The binder, a nanobody, covers a patch of strands and neighbouring helices on the Na+-translocating membrane potential-generating system MpsC domain-containing protein from Clostridium. This surface mixes charged and hydrophobic side chains. All structures and binding changes here are computed, not measured in a laboratory.

Target sequence: MKKYNERIIRIASELMGFSYKLNSNKFDITVESIEDKTVIDFKVYNATITEKKLKEIEDLLSSPRLHEIEEYYWNLSGNDIINTELDLVGMMVDESIVNYDKENHILYIKLIRLF

Starting binder: AVQLQASGGGFVQPGGSLRLSCAASGFTVSDYAMGWFRQAPGKEREFVSAIAYLELVPYYADSVKGRFTISRDNSKNTVYLQMNSLRAEDTATYYCARNNRKVFSVRSWTPENVVWGQGTQVTVSS

The two are predicted to dock like this:
């Protein structure tokens, strides 16, 4: 449970880092843990995102969940490869839902991590 | 063998209702994102509705929102599309689909990521 919460905090931290790289001035992160899972709703406002960038975001989040290697990634320094935030998030979650509202310039990402 | 069998199509008057069924074999529907698509003659196949395997809130194309409801019955390994207030523009062949990726978006339903079922014809005409 203690290490589980640390992973949720790490996911939130990576999402914040990603928001700053999009030069967004506003984002929401909502975390809800229910019986067997944690749901994270992430919303980035004032984001102008190309179709190419949307594909990159989806591909990074598609990384298979790595239950056993999560301890290894926890110990990595902050000097990792540029734009790795969502790759790490992808490896820590079981399902991702991505939606971009082009009219209002809002990126929505919902993440589900099973215990 | 993975198979998806769509059924329940037919002829209906405008304002009527139909319920489509997608029976799956060779896999468990609750392990995958499942969706419905449709294709009218001479048009490209278009997204109608989908439900993810962990996320319980389904999503819909704007053209069907409020009229169509996707649901899943895990005990029957079946996905449904309840279609109400049908219009002539809903006339199409309807296909159910399985998405193999854990990332769910309108862009994730590409040929390399999707298993398609056989279609069922829906015709809305006076």
């Amino acid at each position: 449970m203690k290490k589980y919460n640390e992973r949720i905090i790490r996911i939130a931290s990576e999402l914040m880092g990603f928001s700053y790289k999009l030069n967004s001035n506003k984002f929401d992160i909502t975390v809800e843990s229910i019986e067997d899972k944690t749901v994270i709703d992430f919303k980035v406002y004032n984001a102008t995102i190309t179709e190419k960038k949307l594909k990159e975001i989806e591909d990074l989040l598609s990384s298979p969940r790595l239950h056993e290697i999560e301890e290894y990634y926890w110990n990595l320094s902050g000097n990792d490869i540029i734009n790795t935030e969502l790759d790490l998030v992808g490896m820590m979650v079981d399902e991702s839902i991505v939606n971009y509202d082009k009219e209002n310039h809002i990126l929505y990402i919902k993440l589900i991590r099973l215990f | 063998a993975v198979q998806l069998q769509a059924s329940g199509g037919g002829f209906v008057q405008p304002g009527g209702s139909l319920r489509l069924s997608c029976a799956a074999s060779g896999f468990t529907v609750s392990d995958y994102a499942m969706g419905w698509f449709r294709q009218a003659p001479g048009k490209e196949r278009e997204f109608v509705s989908a439900i993810a395997y962990l996320e319980l809130v389904p999503y819909y194309a704007d053209s069907v929102k409020g009229r169509f409801t996707i649901s899943r019955d895990n005990s029957k390994n079946t996905v449904y599309l309840q279609m109400n207030s049908l219009r002539a523009e809903d006339t199409a062949t309807y296909y159910c689909a399985r998405n193999n990726r854990k990332v769910f978006s309108v862009r994730s339903w590409t040929p390399e990521n999707v298993v398609w079922g056989q279609g069922t014809q829906v015709t809305v005409s006076s």

Residues are numbered sequentially along each chain, not by an antibody scheme. The starting binder, which meets the target through its CDR2 and CDR3 loops, is the first lead.

## Variant 1: A52R

What verdict would you give A52R, in CDR2, for predicted binding?

Result: Unfavourable; predicted binding goes down. Ala52 only grazes the target's Glu95 and Ile97, and a long, charged arginine may not fit there. The variant cannot be placed reliably on the target, so its contacts are unknown.

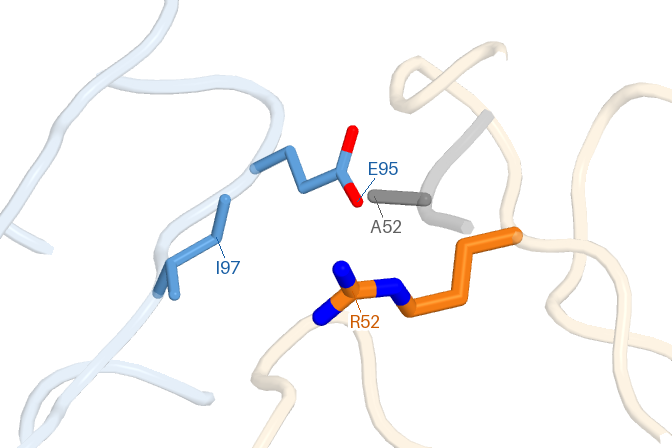
A52R is shown with the old side chain gray, the new one orange and the target's Glu95 and Ile97 blue. Dashes in these pictures mark polar contacts in a single prediction; only those that persist from model to model count as bonds in the text.

## Variant 2: K102S

What is the predicted binding consequence of K102S, in CDR3?

Result: Decline. Lys102 lies against the target's Ser62 and Asp94 and hydrogen-bonds to the backbone of Ser63, Gly90 and Val93. Serine is probably too short to do the same, though no dependable complex emerges to confirm this.

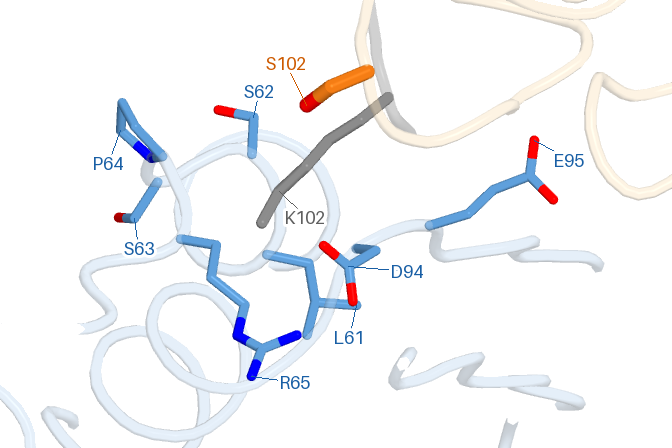
K102S is overlaid on the earlier design's pose, near target residues including Ser62, Ser63 and Asp94.

## Variant 3: R101S

If we swap in R101S, in CDR3, is the binder expected to hold on differently?

Result: Yes, it is predicted to hold on better, and R101S joins the current lead. Arg101 forms a salt bridge with the target's Asp59 and hydrogen bonds with Ser62 and the Glu58 backbone, whereas Ser101 makes no lasting contact. The contacts do not explain the gain.

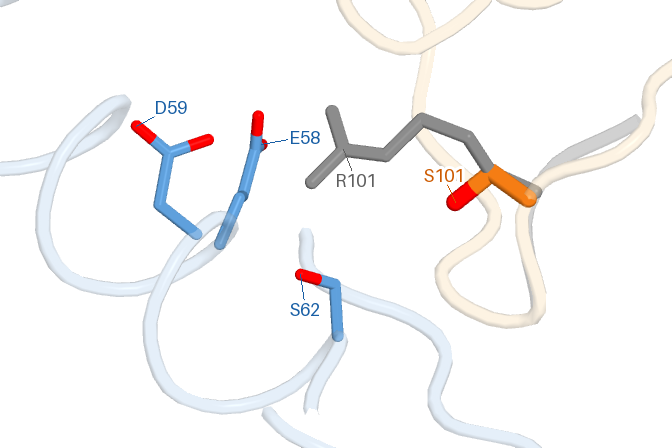
R101S is shown beside the target's Glu58, Asp59 and Ser62.

## Variant 4: R107H

How would you judge R107H, in CDR3, for predicted binding?

Result: Neutral; predicted binding is about flat, and Arg107 stays. Arginine forms salt bridges with the target's helical Glu51 and Glu58. Histidine hydrogen-bonds to both, which may be an adequate substitute.

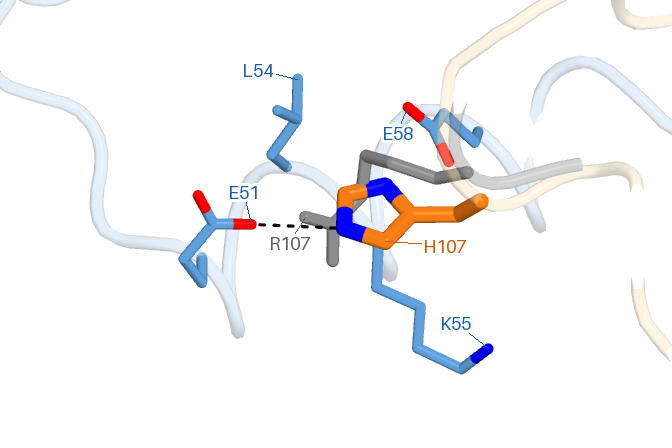
R107H is shown with the target's Glu51, Leu54, Lys55 and Glu58.

## Variant 5: A52S

Which word describes the predicted effect of A52S on binding?

Result: Improvement, and a large one, so A52S joins R101S in the current lead. Where alanine just brushes the target's Glu95, serine rests against Ile97. Nearby, the binder's Glu55 gains a salt bridge with the target's Lys37 and packing against Val39 and Ile112, although binder Val103 loses touch with target Ser96. The small polar side chain may help CDR2 settle into a better position.

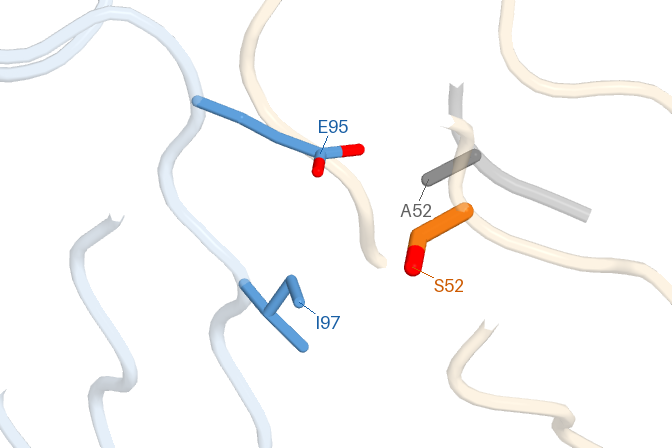
A52S is shown beside the target's Glu95 and Ile97.

## Variant 6: V103F

Does V103F, in CDR3, change the binder's predicted hold?

Result: Yes, its predicted hold is far weaker. Val103 nestles against the target's Glu58, Leu61 and Ser62, where a phenyl ring is probably too bulky. The variant finds no convincing placement.

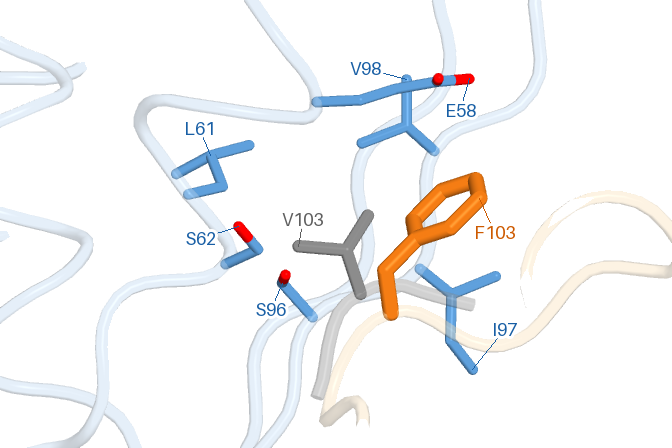
V103F is shown among target residues including Glu58, Leu61 and Ser62.

## Variant 7: S52D

What is your verdict on S52D for predicted binding?

Result: Unfavourable; predicted binding drops sharply. Ser52 touches the target's Ile97, while the position of aspartate is uncertain. A negative charge plausibly suits neither that hydrophobic residue nor the target's nearby Glu95.

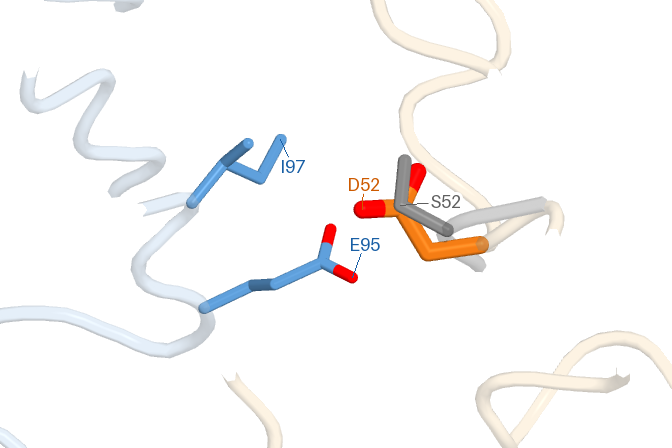
S52D is overlaid on the earlier design's pose, beside the target's Glu95 and Ile97.

## Variant 8: V103S

What does V103S do to predicted binding?

Result: Decline, a steep one. No trustworthy complex emerges, but serine presumably lacks the nonpolar surface that valine offers the target's Glu58, Leu61 and Ser62. Together with V103F, this suggests that both size and hydrophobicity matter here.

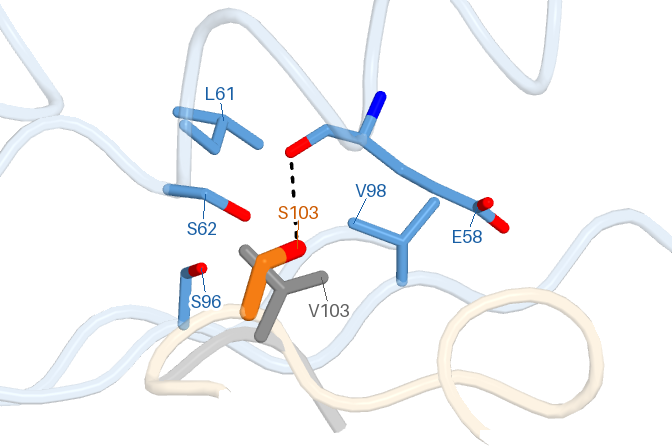
V103S is shown among target residues including Glu58, Leu61 and Ser62.

## Variant 9: Y53R

With Y53R in CDR2, is the binder expected to hold on differently?

Result: Yes, its predicted hold improves, and Y53R joins R101S and A52S in the current lead. Arginine keeps the hydrogen bond from its own backbone to the target's Glu95, but loses tyrosine's packing there and its bond to the Asp94 backbone. No new contact explains the gain, though a positive charge near these acidic residues may help.

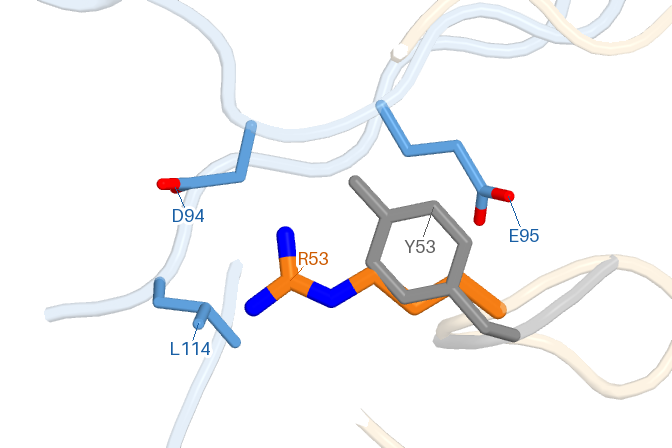
Y53R is shown with the target's Asp94, Glu95 and Leu114.

## Variant 10: E55S

What verdict does E55S, in CDR2, earn for predicted binding?

Result: Unfavourable; predicted binding falls. Glu55 forms a salt bridge with the target's Lys37 and lies against Val39, Lys110 and Ile112. Serine keeps only Ile112 from that set and adds hydrogen bonds to Glu95, while binder Lys102 loses its packing against target Ser63. The new bonds apparently cannot replace glutamate's charge and reach.

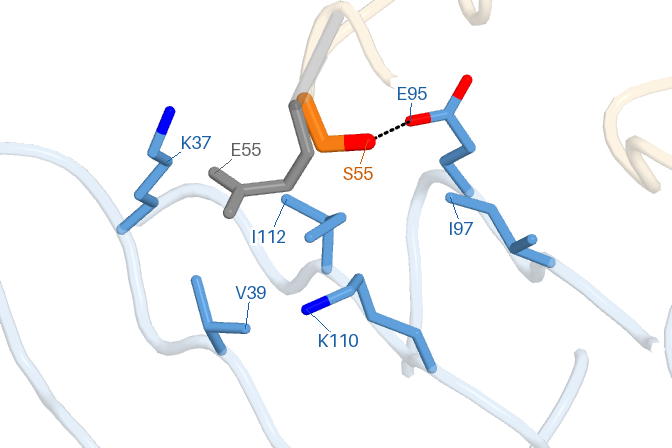
E55S is shown among target residues including Lys37, Glu95, Lys110 and Ile112.

## Variant 11: R107Y

Which word sums up R107Y for predicted binding?

Result: Decline. Tyrosine lies along the target's Glu51, Leu54, Lys55 and Glu58 but gives up arginine's salt bridges. Since hydrogen-bonding histidine is tolerated, polar bonds to the glutamates seem to matter more than added packing.

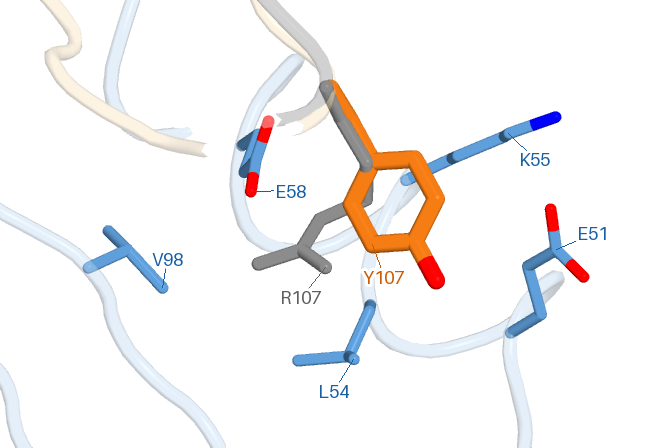
R107Y is shown with target residues including Glu51, Leu54, Lys55 and Glu58.

## Variant 12: E55K

If we swap in E55K, does the predicted hold change?

Result: Yes, the binder is predicted to lose much of its hold. Lysine still touches the target's Val39 and Ile112, but the Lys37 salt bridge and Lys110 contact disappear. Binder Arg53 gains a hydrogen bond to the target's Asp94 backbone. Repulsion from the target's lysines could explain why this swap costs more than serine does.

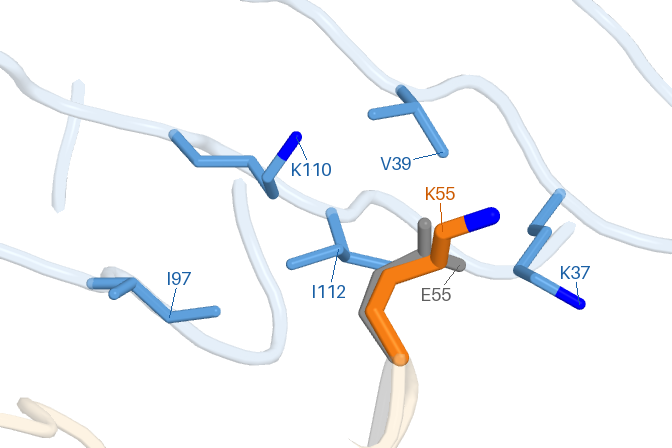
E55K is shown among target residues including Lys37, Val39, Lys110 and Ile112.

## Variant 13: S52Y

How would you rate S52Y for predicted binding?

Result: Unfavourable; predicted binding goes down. Tyrosine still meets the target's Ile97, but its bulk seems to shift CDR2. Binder Glu55 trades its contacts with target Lys37 and Ile112 for Glu95 and Ile97, and binder Val57 leaves Ile97. A new hydrogen bond from binder Arg53 to the target's Asp94 backbone apparently does not compensate.

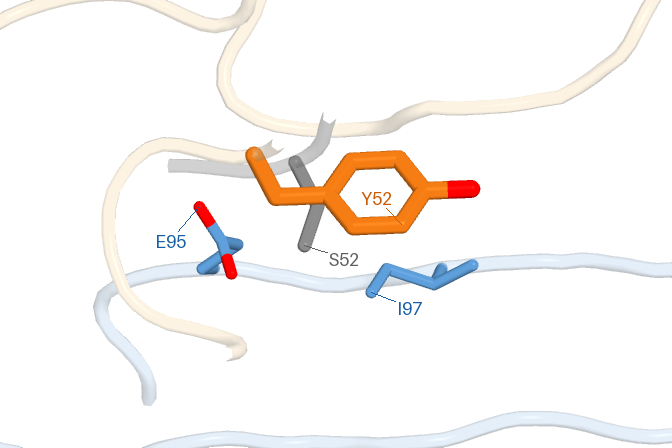
S52Y is shown beside the target's Glu95 and Ile97.

## Variant 14: F104Y

What is the predicted binding consequence of F104Y, in CDR3?

Result: Decline, and a large one. Like phenylalanine, tyrosine pairs backbone to backbone with the target's Ser96 and Val98 and rests on Ile97. It adds packing and a hydrogen bond with Glu95. Elsewhere, binder Val103 gains packing against target Ser96, while binder Lys102 and Arg107 lose it against target Ser63 and Leu54, respectively. The hydroxyl may nudge CDR3, but the contacts hardly explain so large a loss.

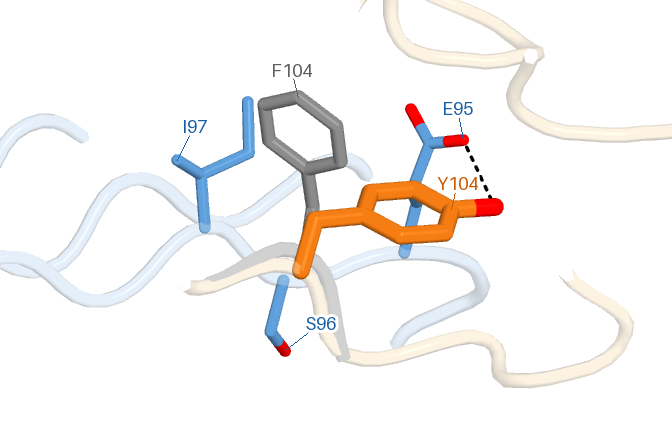
F104Y is shown with the target's Glu95, Ser96 and Ile97.

## Variant 15: F104M

Is the binder expected to hold on any differently with F104M?

Result: Yes, its predicted hold is much weaker. Methionine keeps the backbone bonds to the target's Ser96 and Val98 and the contact with Ile97, so the contacts leave the loss unexplained. With F104Y, it suggests a preference for a rigid, wholly nonpolar ring.

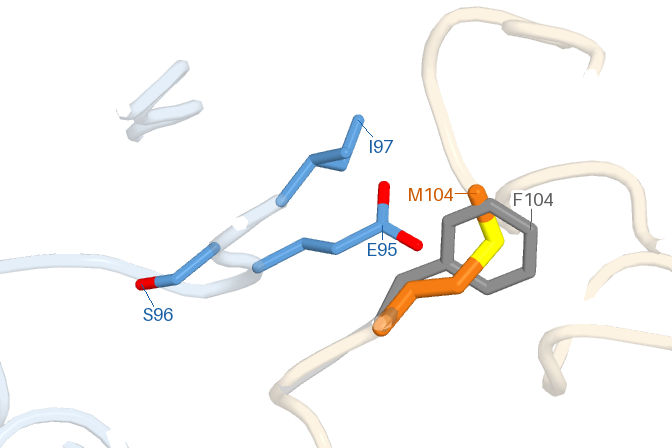
F104M is shown with the target's Glu95, Ser96 and Ile97.

## What this target wants

The best design overall carries A52S, Y53R and R101S. It has a confidently modelled interface and is predicted to bind far better than the starting binder.

Final binder: AVQLQASGGGFVQPGGSLRLSCAASGFTVSDYAMGWFRQAPGKEREFVSAISRLELVPYYADSVKGRFTISRDNSKNTVYLQMNSLRAEDTATYYCARNNSKVFSVRSWTPENVVWGQGTQVTVSS

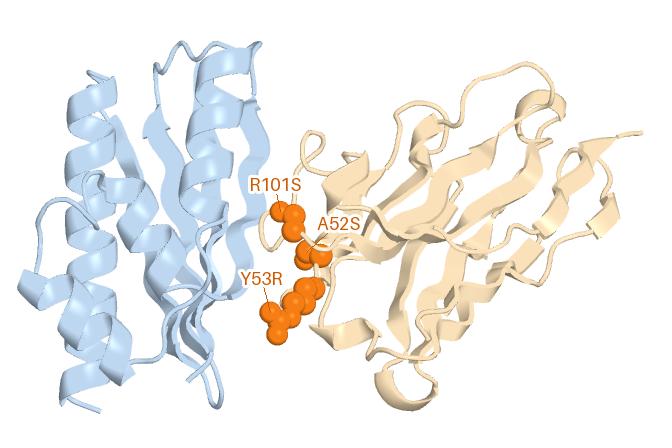
The whole final complex is shown with the target pale blue, the binder pale orange and the A52S, Y53R and R101S side chains as orange spheres.

In CDR3, the predictions favour Lys102 for reaching the target's backbone, a compact hydrophobic Val103 against the helix, and Phe104 over the target's Ile97. The backbones of binder residues 102 and 104 pair with the target strand at Ser96 and Val98. Position 107 does best with arginine or histidine, which bond to the target's Glu51 and Glu58, and position 101 does better with serine than arginine.

In CDR2, they favour a small, uncharged Ser52, Arg53 near the target's Asp94 and Glu95, and an acidic Glu55 facing the target's Lys37 and Lys110. The binder's Leu54, Val57, Tyr59 and Ser105 also make contact, but their preferences are untested.

The predictions argue against charge or bulk at binder position 52, losing or reversing the charge at 55, shortening 102 to serine, phenylalanine or serine at 103, tyrosine at 107, and even conservative swaps at 104.